Biochemist: The target is a DUF6879 domain-containing protein, or possibly one domain of it, and the binder is a 67-residue minibinder.

Target sequence: MPSSVPSFAELLGQTEQSAVHLELRDFYAPTERFEAWRRGERIDWEDRESWWHPYDQLIADTVARGVAIRRTRVVSEPVSEYIRWEHYVTHANVTAGEQVRWLPRRLTTNIPLPGNDFWLFDTTLLRVHHFSGDGVVVEDEITADAETVKLCFTAFEVVWKRAIPHHLYEI

Starting design: SEPEWPLEDMLDFLEQMARIDMPGVSEEILKRAIEKLRERFSSQKRFTLSDSENMYRVLREIIEELR

Where does the binder sit?

Structural biologist: The site includes the target's stretch from W52 to L58, with R33 nearby, along with S7 and F8 near its N-terminus, R127 on a strand, and V137 to D140. The binder meets it with its N-terminal loop, helix 1, the loop that follows, and helix 3. All the structures and binding outcomes we discuss are computed, and none is measured.

Biochemist: What does W5A do, in the binder's N-terminal loop?

Structural biologist: Predicted binding is greatly reduced. The tryptophan lies against the target's H53, P54 and Q57 and hydrogen-bonds to the backbone of W52. Alanine offers neither a broad ring nor a side-chain donor, and the variant has no reliable modelled placement. The starting design stays as the reference, the best so far, against which each variant is compared.

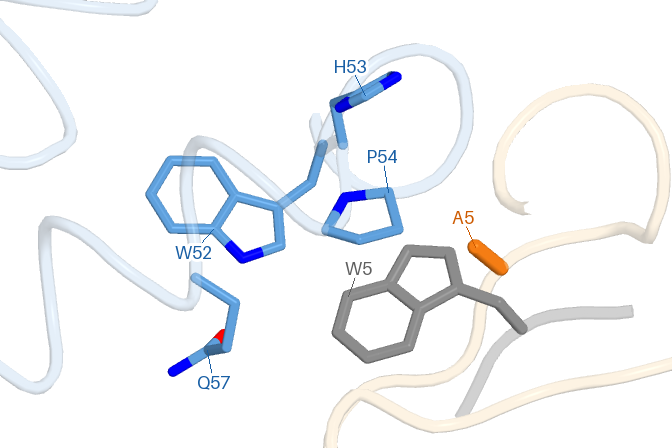
W5A beside target W52, H53, P54 and Q57, with the old side chain gray, the new one orange and target residues blue. These views use one predicted model apiece and draw its polar contacts as dashes; the text counts only contacts that most of the models share.

Biochemist: And W5Y?

Structural biologist: Predicted affinity falls sharply. Tyrosine still rests on the target's P54, but loses H53, Q57 and the hydrogen bond to W52. An aromatic ring alone seems insufficient: the site probably favors the size of the indole and the placement of its NH.

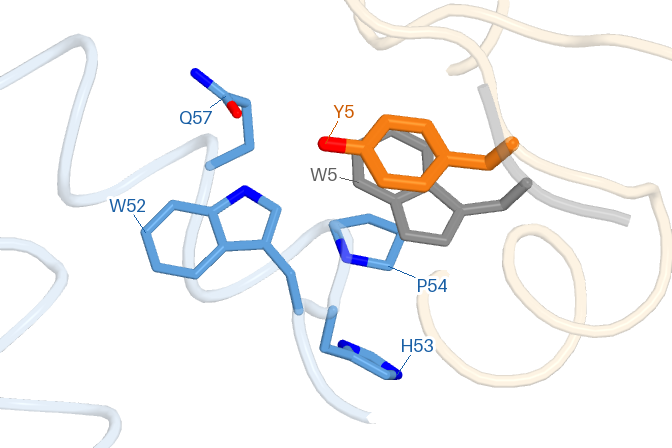
W5Y with target W52, H53, P54 and Q57.

Biochemist: What about I20M, in helix 1?

Structural biologist: Predicted binding is improved, and this variant becomes the reference. Both side chains contact the target's F8, and both residues hydrogen-bond through their backbone to R127, so the contacts don't explain the gain. Perhaps the flexible, unbranched methionine settles more easily against the aromatic ring.

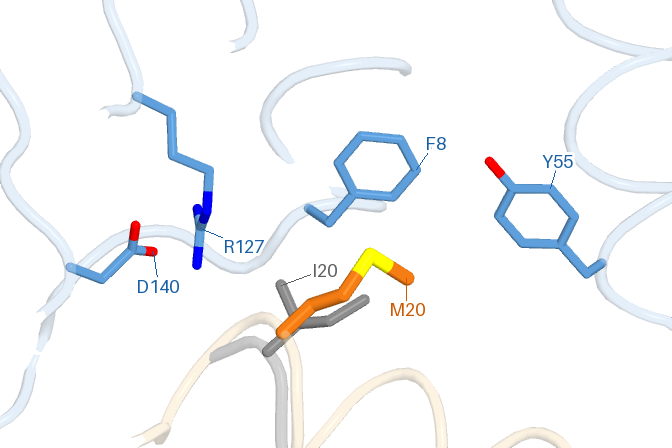
I20M among target F8, Y55, R127 and D140.

Biochemist: With M20 in place, how does Q16V fare?

Structural biologist: It is predicted to destabilize the complex. Glutamine only grazes the target's R33, H53 and Y55, and valine makes no lasting contact. That is little to lose, so the cost may also come from valine's branching at the beta carbon, which is awkward in a helix.

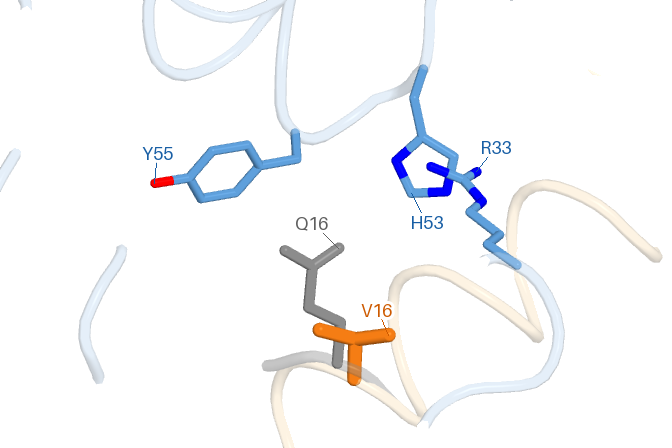
Q16V near target R33, H53 and Y55.

Biochemist: What happens with F13Y+L49V?

Structural biologist: There is a large fall in predicted affinity. In helix 1, tyrosine keeps the phenylalanine's contacts with the target's H53, P54 and Y55. In helix 3, leucine sits against the target's P54, Q57 and L58, whereas the shorter valine just brushes Q57. That lost packing is a plausible cause, but the added hydroxyl could matter too, and the pair can't separate them.

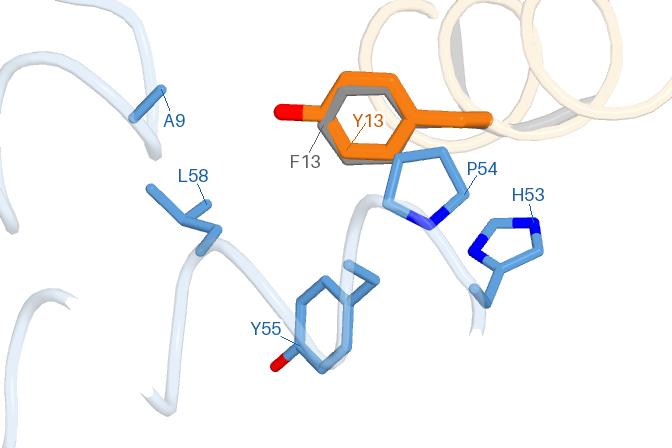
F13Y with target H53, P54, Y55 and L58.

Biochemist: And M10L+P23I?

Structural biologist: Predicted binding is reduced. The binder's position 10 skims the target's P54 with either side chain. Its loop residue P23 nestles against the target's V137, V138 and E139, while isoleucine only lightly meets V138 to D140. Proline's rigid ring may hold the loop in a useful shape, though neither mutation is seen alone.

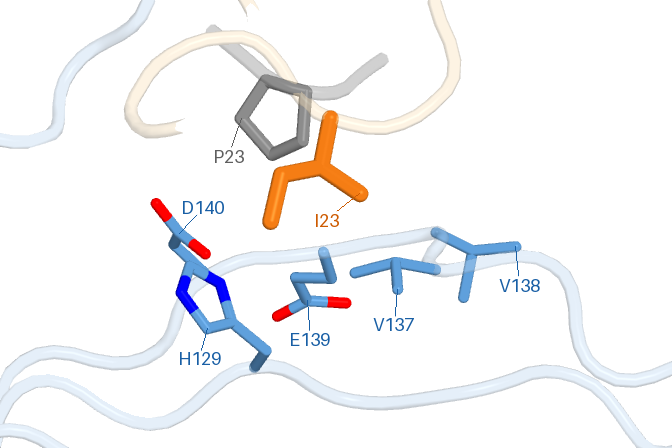
P23I alongside target V137, V138, E139 and D140.

Biochemist: What does L49I do by itself?

Structural biologist: It is predicted to destabilize the complex strongly. Isoleucine keeps the target's P54 and Q57 but no longer reaches L58. Since the two side chains are isomers, shape is the likely issue: moving the branch next to the backbone may suit both the helix and this surface less well.

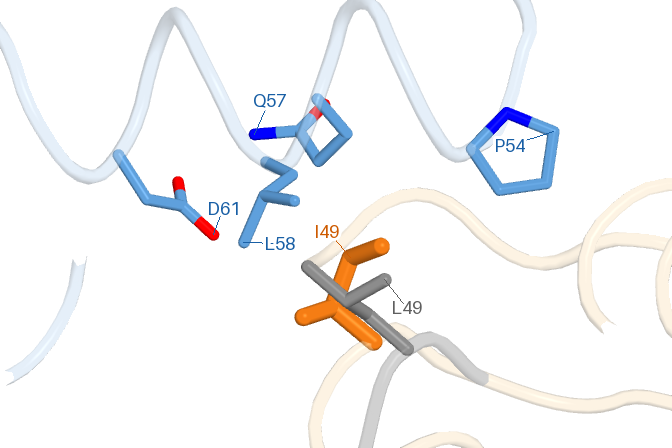
L49I facing target P54, Q57, L58 and D61.

Biochemist: How about Q16R?

Structural biologist: Predicted binding is essentially unchanged, so the reference keeps glutamine. In place of the glutamine's light contacts, arginine brings a positive charge close to the target's R33. That would ordinarily be unfavorable, but a flexible side chain at the rim may let water soften the repulsion.

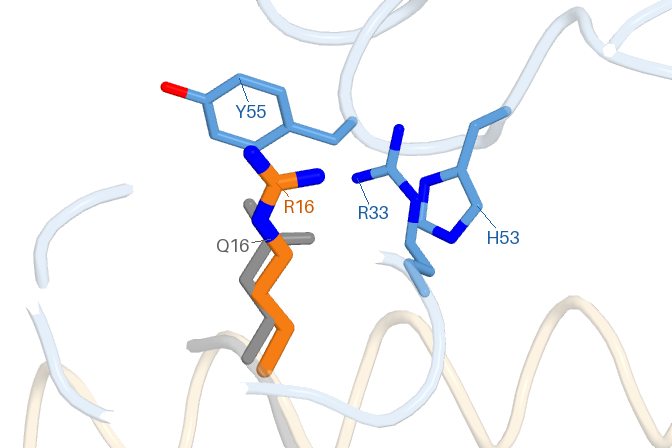
Q16R near target R33, H53 and Y55.

Biochemist: What comes of D12L+Y56M?

Structural biologist: Predicted affinity drops a long way. The binder's D12, in helix 1, forms a salt bridge with the target's R33 and a hydrogen bond with H53. Leucine can make neither, and the binder's neighboring F13 also loses H53. In helix 3, Y56M gives up only a faint touch on the target's S7. I suspect the aspartate matters more, but that is an inference from a double mutation.

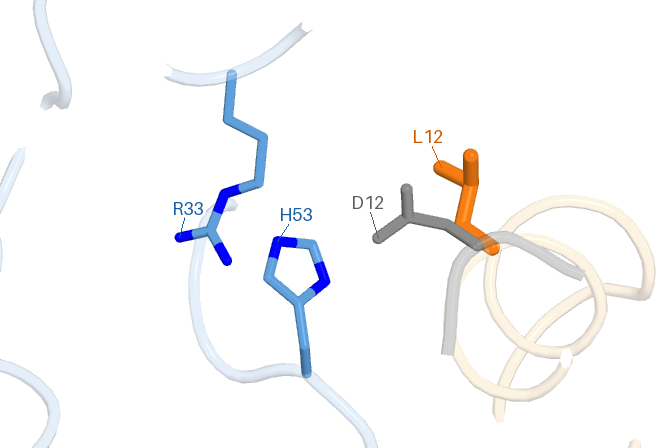
D12L with target R33 and H53.

Biochemist: And D12L+L49V?

Structural biologist: Again predicted binding is greatly reduced. No dependable bound arrangement emerges, so there are no new contacts to read. The variant removes the charge that pairs with the target's R33 and shortens the side chain lying on P54, Q57 and L58. Either or both could be responsible.

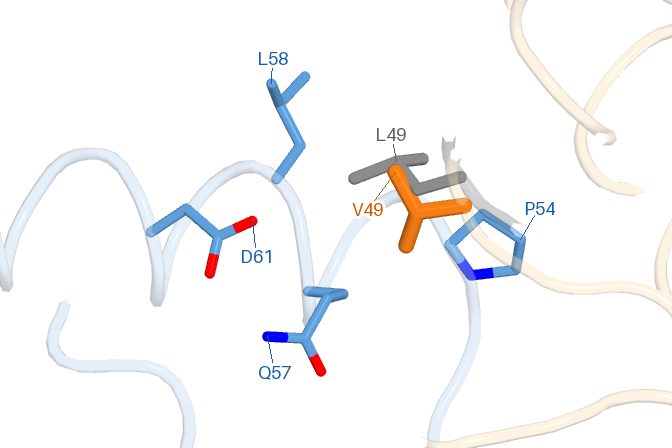
L49V facing target P54, Q57, L58 and D61.

Biochemist: What about D9M+V25T?

Structural biologist: Predicted affinity rises, and this becomes the reference, with M20 retained. The binder's D9, in helix 1, hardly meets the target's H53 and P54, whereas methionine packs against both. A long nonpolar side chain plausibly covers those rings better than a short charged one. The binder's loop position 25 has no persistent target contact before or after, but it could affect the loop itself, so the credit belongs to the pair.

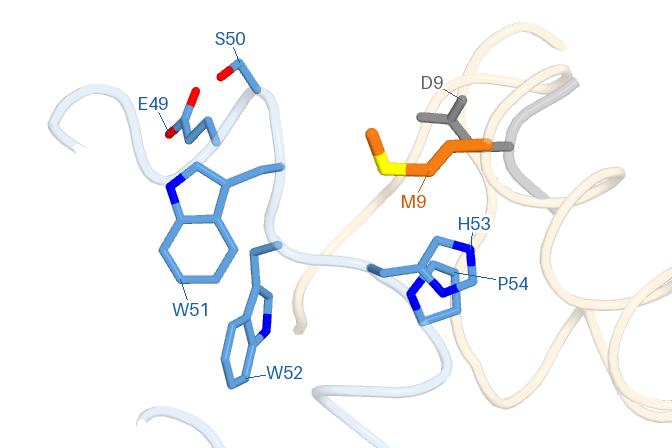
D9M beside target W52, H53 and P54.

Biochemist: What does R67Q do, at the binder's C-terminus?

Structural biologist: It makes no appreciable difference to predicted binding. Neither residue stays in contact with the target, so the charge there seems to matter little. The reference keeps arginine.

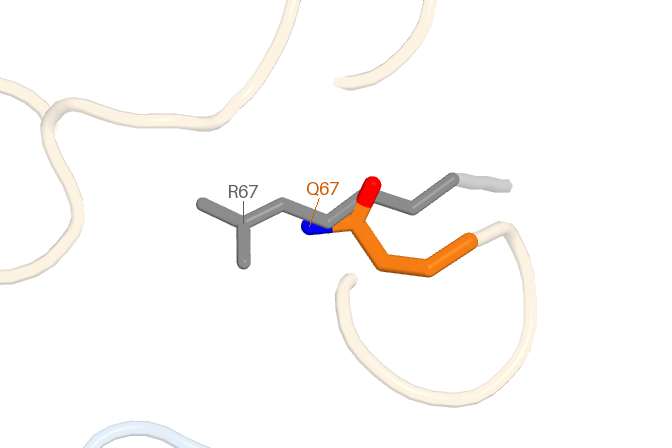
R67Q, with no target residue close enough to be drawn.

Biochemist: And Q16M+Y56R?

Structural biologist: Predicted affinity holds about level, and neither mutation is kept. Methionine packs against the target's Y55, where glutamine was only brushing R33 and H53. Arginine skims the target's S7 and A9, much as tyrosine skimmed S7. An added contact need not bring a net gain, although opposing effects could be hidden in the pair.

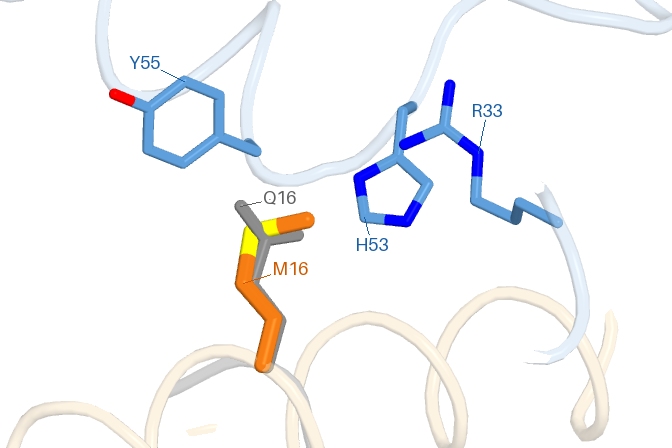
Q16M near target R33, H53 and Y55.

Biochemist: How does L49M+R60E fare?

Structural biologist: Predicted binding is about the same, and the reference stands. Methionine lies on the target's P54 and Q57, just as leucine does in the current reference. Like leucine, and unlike isoleucine or valine, it has no beta branch, which may be why it is tolerated. Farther along helix 3, R60E trades glancing contact with the target's V5 and S7 for an equally light one with P2.

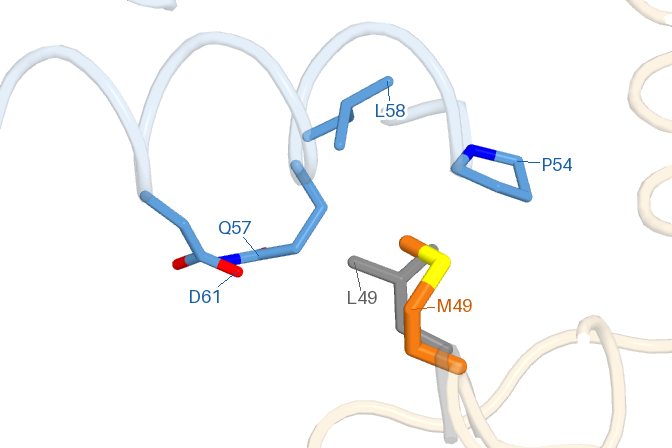
L49M facing target P54, Q57, L58 and D61.

Biochemist: What about Q16D+E64R?

Structural biologist: The pair leaves predicted binding effectively unchanged and is not carried forward. Aspartate might be expected to pair with the target's R33, but it only grazes that residue, T31 and H53. The binder's position 64, in helix 3, makes no steady target contact with either charge.

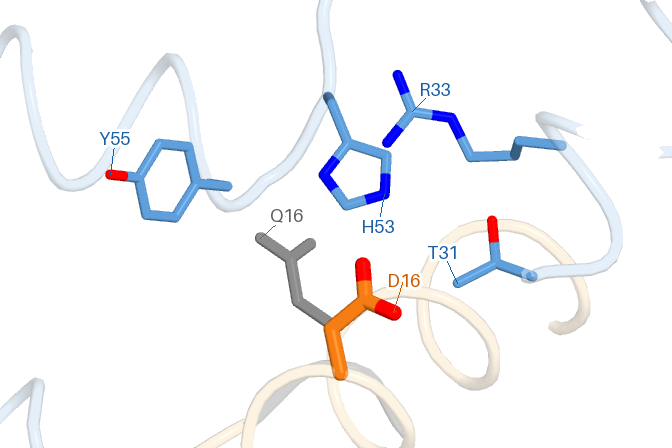
Q16D with target T31, R33, H53 and Y55.

Biochemist: And F13Q?

Structural biologist: This mutation is predicted to destabilize the complex. Glutamine retains the target's P54 and Y55 but loses H53, and its neighbors suffer too. The binder's M9 leaves the target's P54, its D12 loses the hydrogen bond to H53, and its M17 comes off Y55. The binder's M20 gains the target's H129, evidently without making up the difference. The phenyl ring seems to help seat this whole face of helix 1.

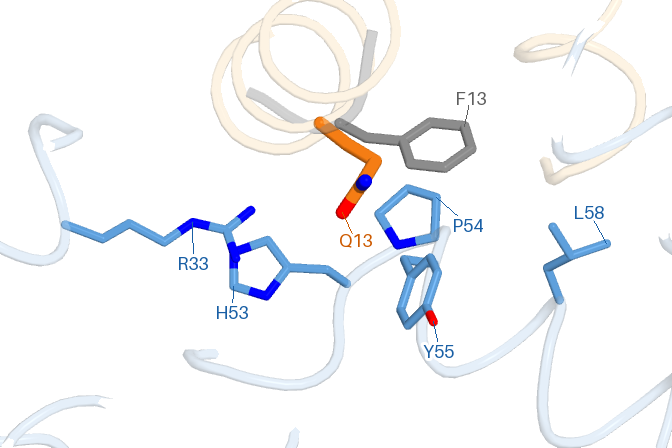
F13Q among target R33, H53, P54, Y55 and L58.

Biochemist: What does W5E do?

Structural biologist: Predicted affinity falls steeply, and the binder's placement becomes uncertain. In the reference, tryptophan covers the target's W52, H53, P54 and Q57. Glutamate lacks that flat surface and normally cannot donate the hydrogen bond to the W52 backbone. Together with alanine and tyrosine, it suggests a specific need for the indole.

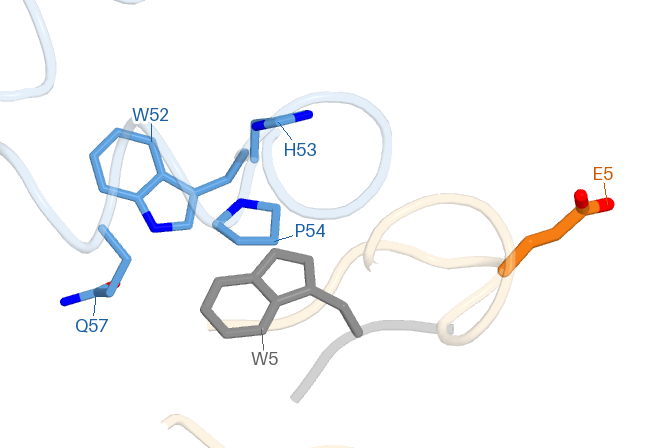
W5E, laid onto the earlier design's pose, with target W52, H53, P54 and Q57.

Biochemist: How about M20K?

Structural biologist: Predicted binding is reduced. Lysine loses the packing on the target's F8 and the backbone hydrogen bond to R127, and merely skims R127, V137 and D140. The binder's M17 also loses the target's Y55, and its D21 ends up near the like-charged target D140, though its Y56 gains packing on S7. Lysine is long and flexible like methionine, so its charge is probably what fits poorly between F8 and R127.

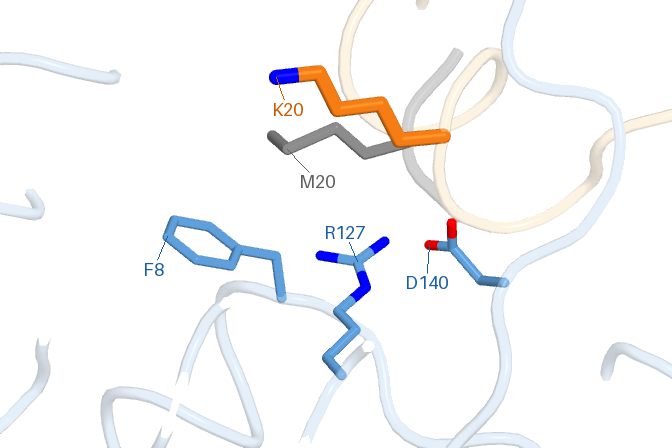
M20K with target F8, R127 and D140.

Biochemist: And Q16L?

Structural biologist: Predicted affinity barely moves, so glutamine stays. Leucine swaps light contact with the target's R33 and H53 for packing on Y55, as methionine did, with no clear benefit. Of the residues tried here, only the beta-branched valine comes with a penalty, which points to shape more than polarity.

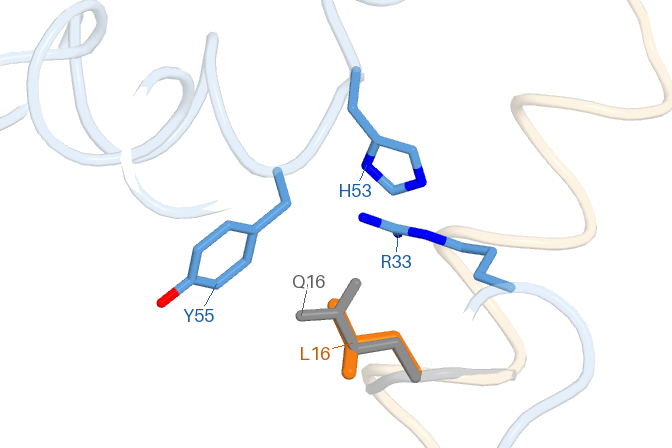
Q16L near target R33, H53 and Y55.

Biochemist: Which design is best overall?

Structural biologist: The one carrying D9M+I20M+V25T. Its predicted binding is greatly improved over the start, and its interface is modelled with confidence.

Final design: SEPEWPLEMMLDFLEQMARMDMPGTSEEILKRAIEKLRERFSSQKRFTLSDSENMYRVLREIIEELR

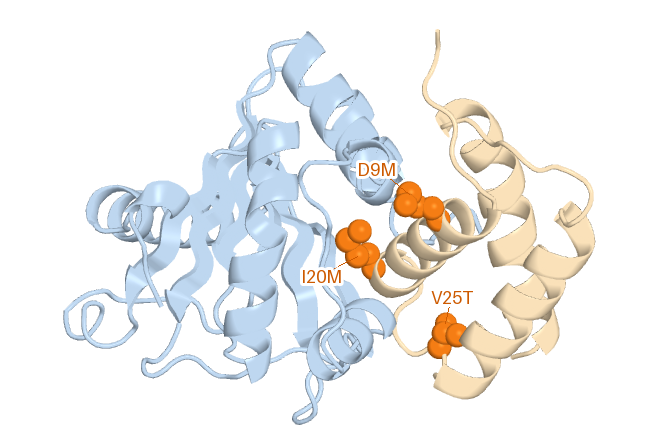
The whole final complex, with the target pale blue, the binder pale orange and the side chains that differ from the start as orange spheres.

Biochemist: So what does this target want from a binder?

Structural biologist: The predictions favor close, largely nonpolar cover of the target's W52 to Q57. On the binder, that means tryptophan at 5 with its hydrogen bond, phenylalanine at 13, and leucine, or perhaps methionine, at 49. Methionine at 9 is favored too, though seen only together with T25. Against the target's F8, they favor methionine at binder position 20.

Mutation pairs suggest keeping the binder's D12 for the target's R33 and H53, and its P23 for V137 to E139. The binder's M17 on the target's F8 and Y55, and its D21 salt bridge to R127, also feature in the modelled interface but are never varied.

The predictions argue against replacing the binder's W5, against glutamine at 13 or lysine at 20, and against beta-branched side chains at 16 or 49. Otherwise, binder position 16 looks permissive, and the changes tried at 60, 64 and 67 bring no predicted gain.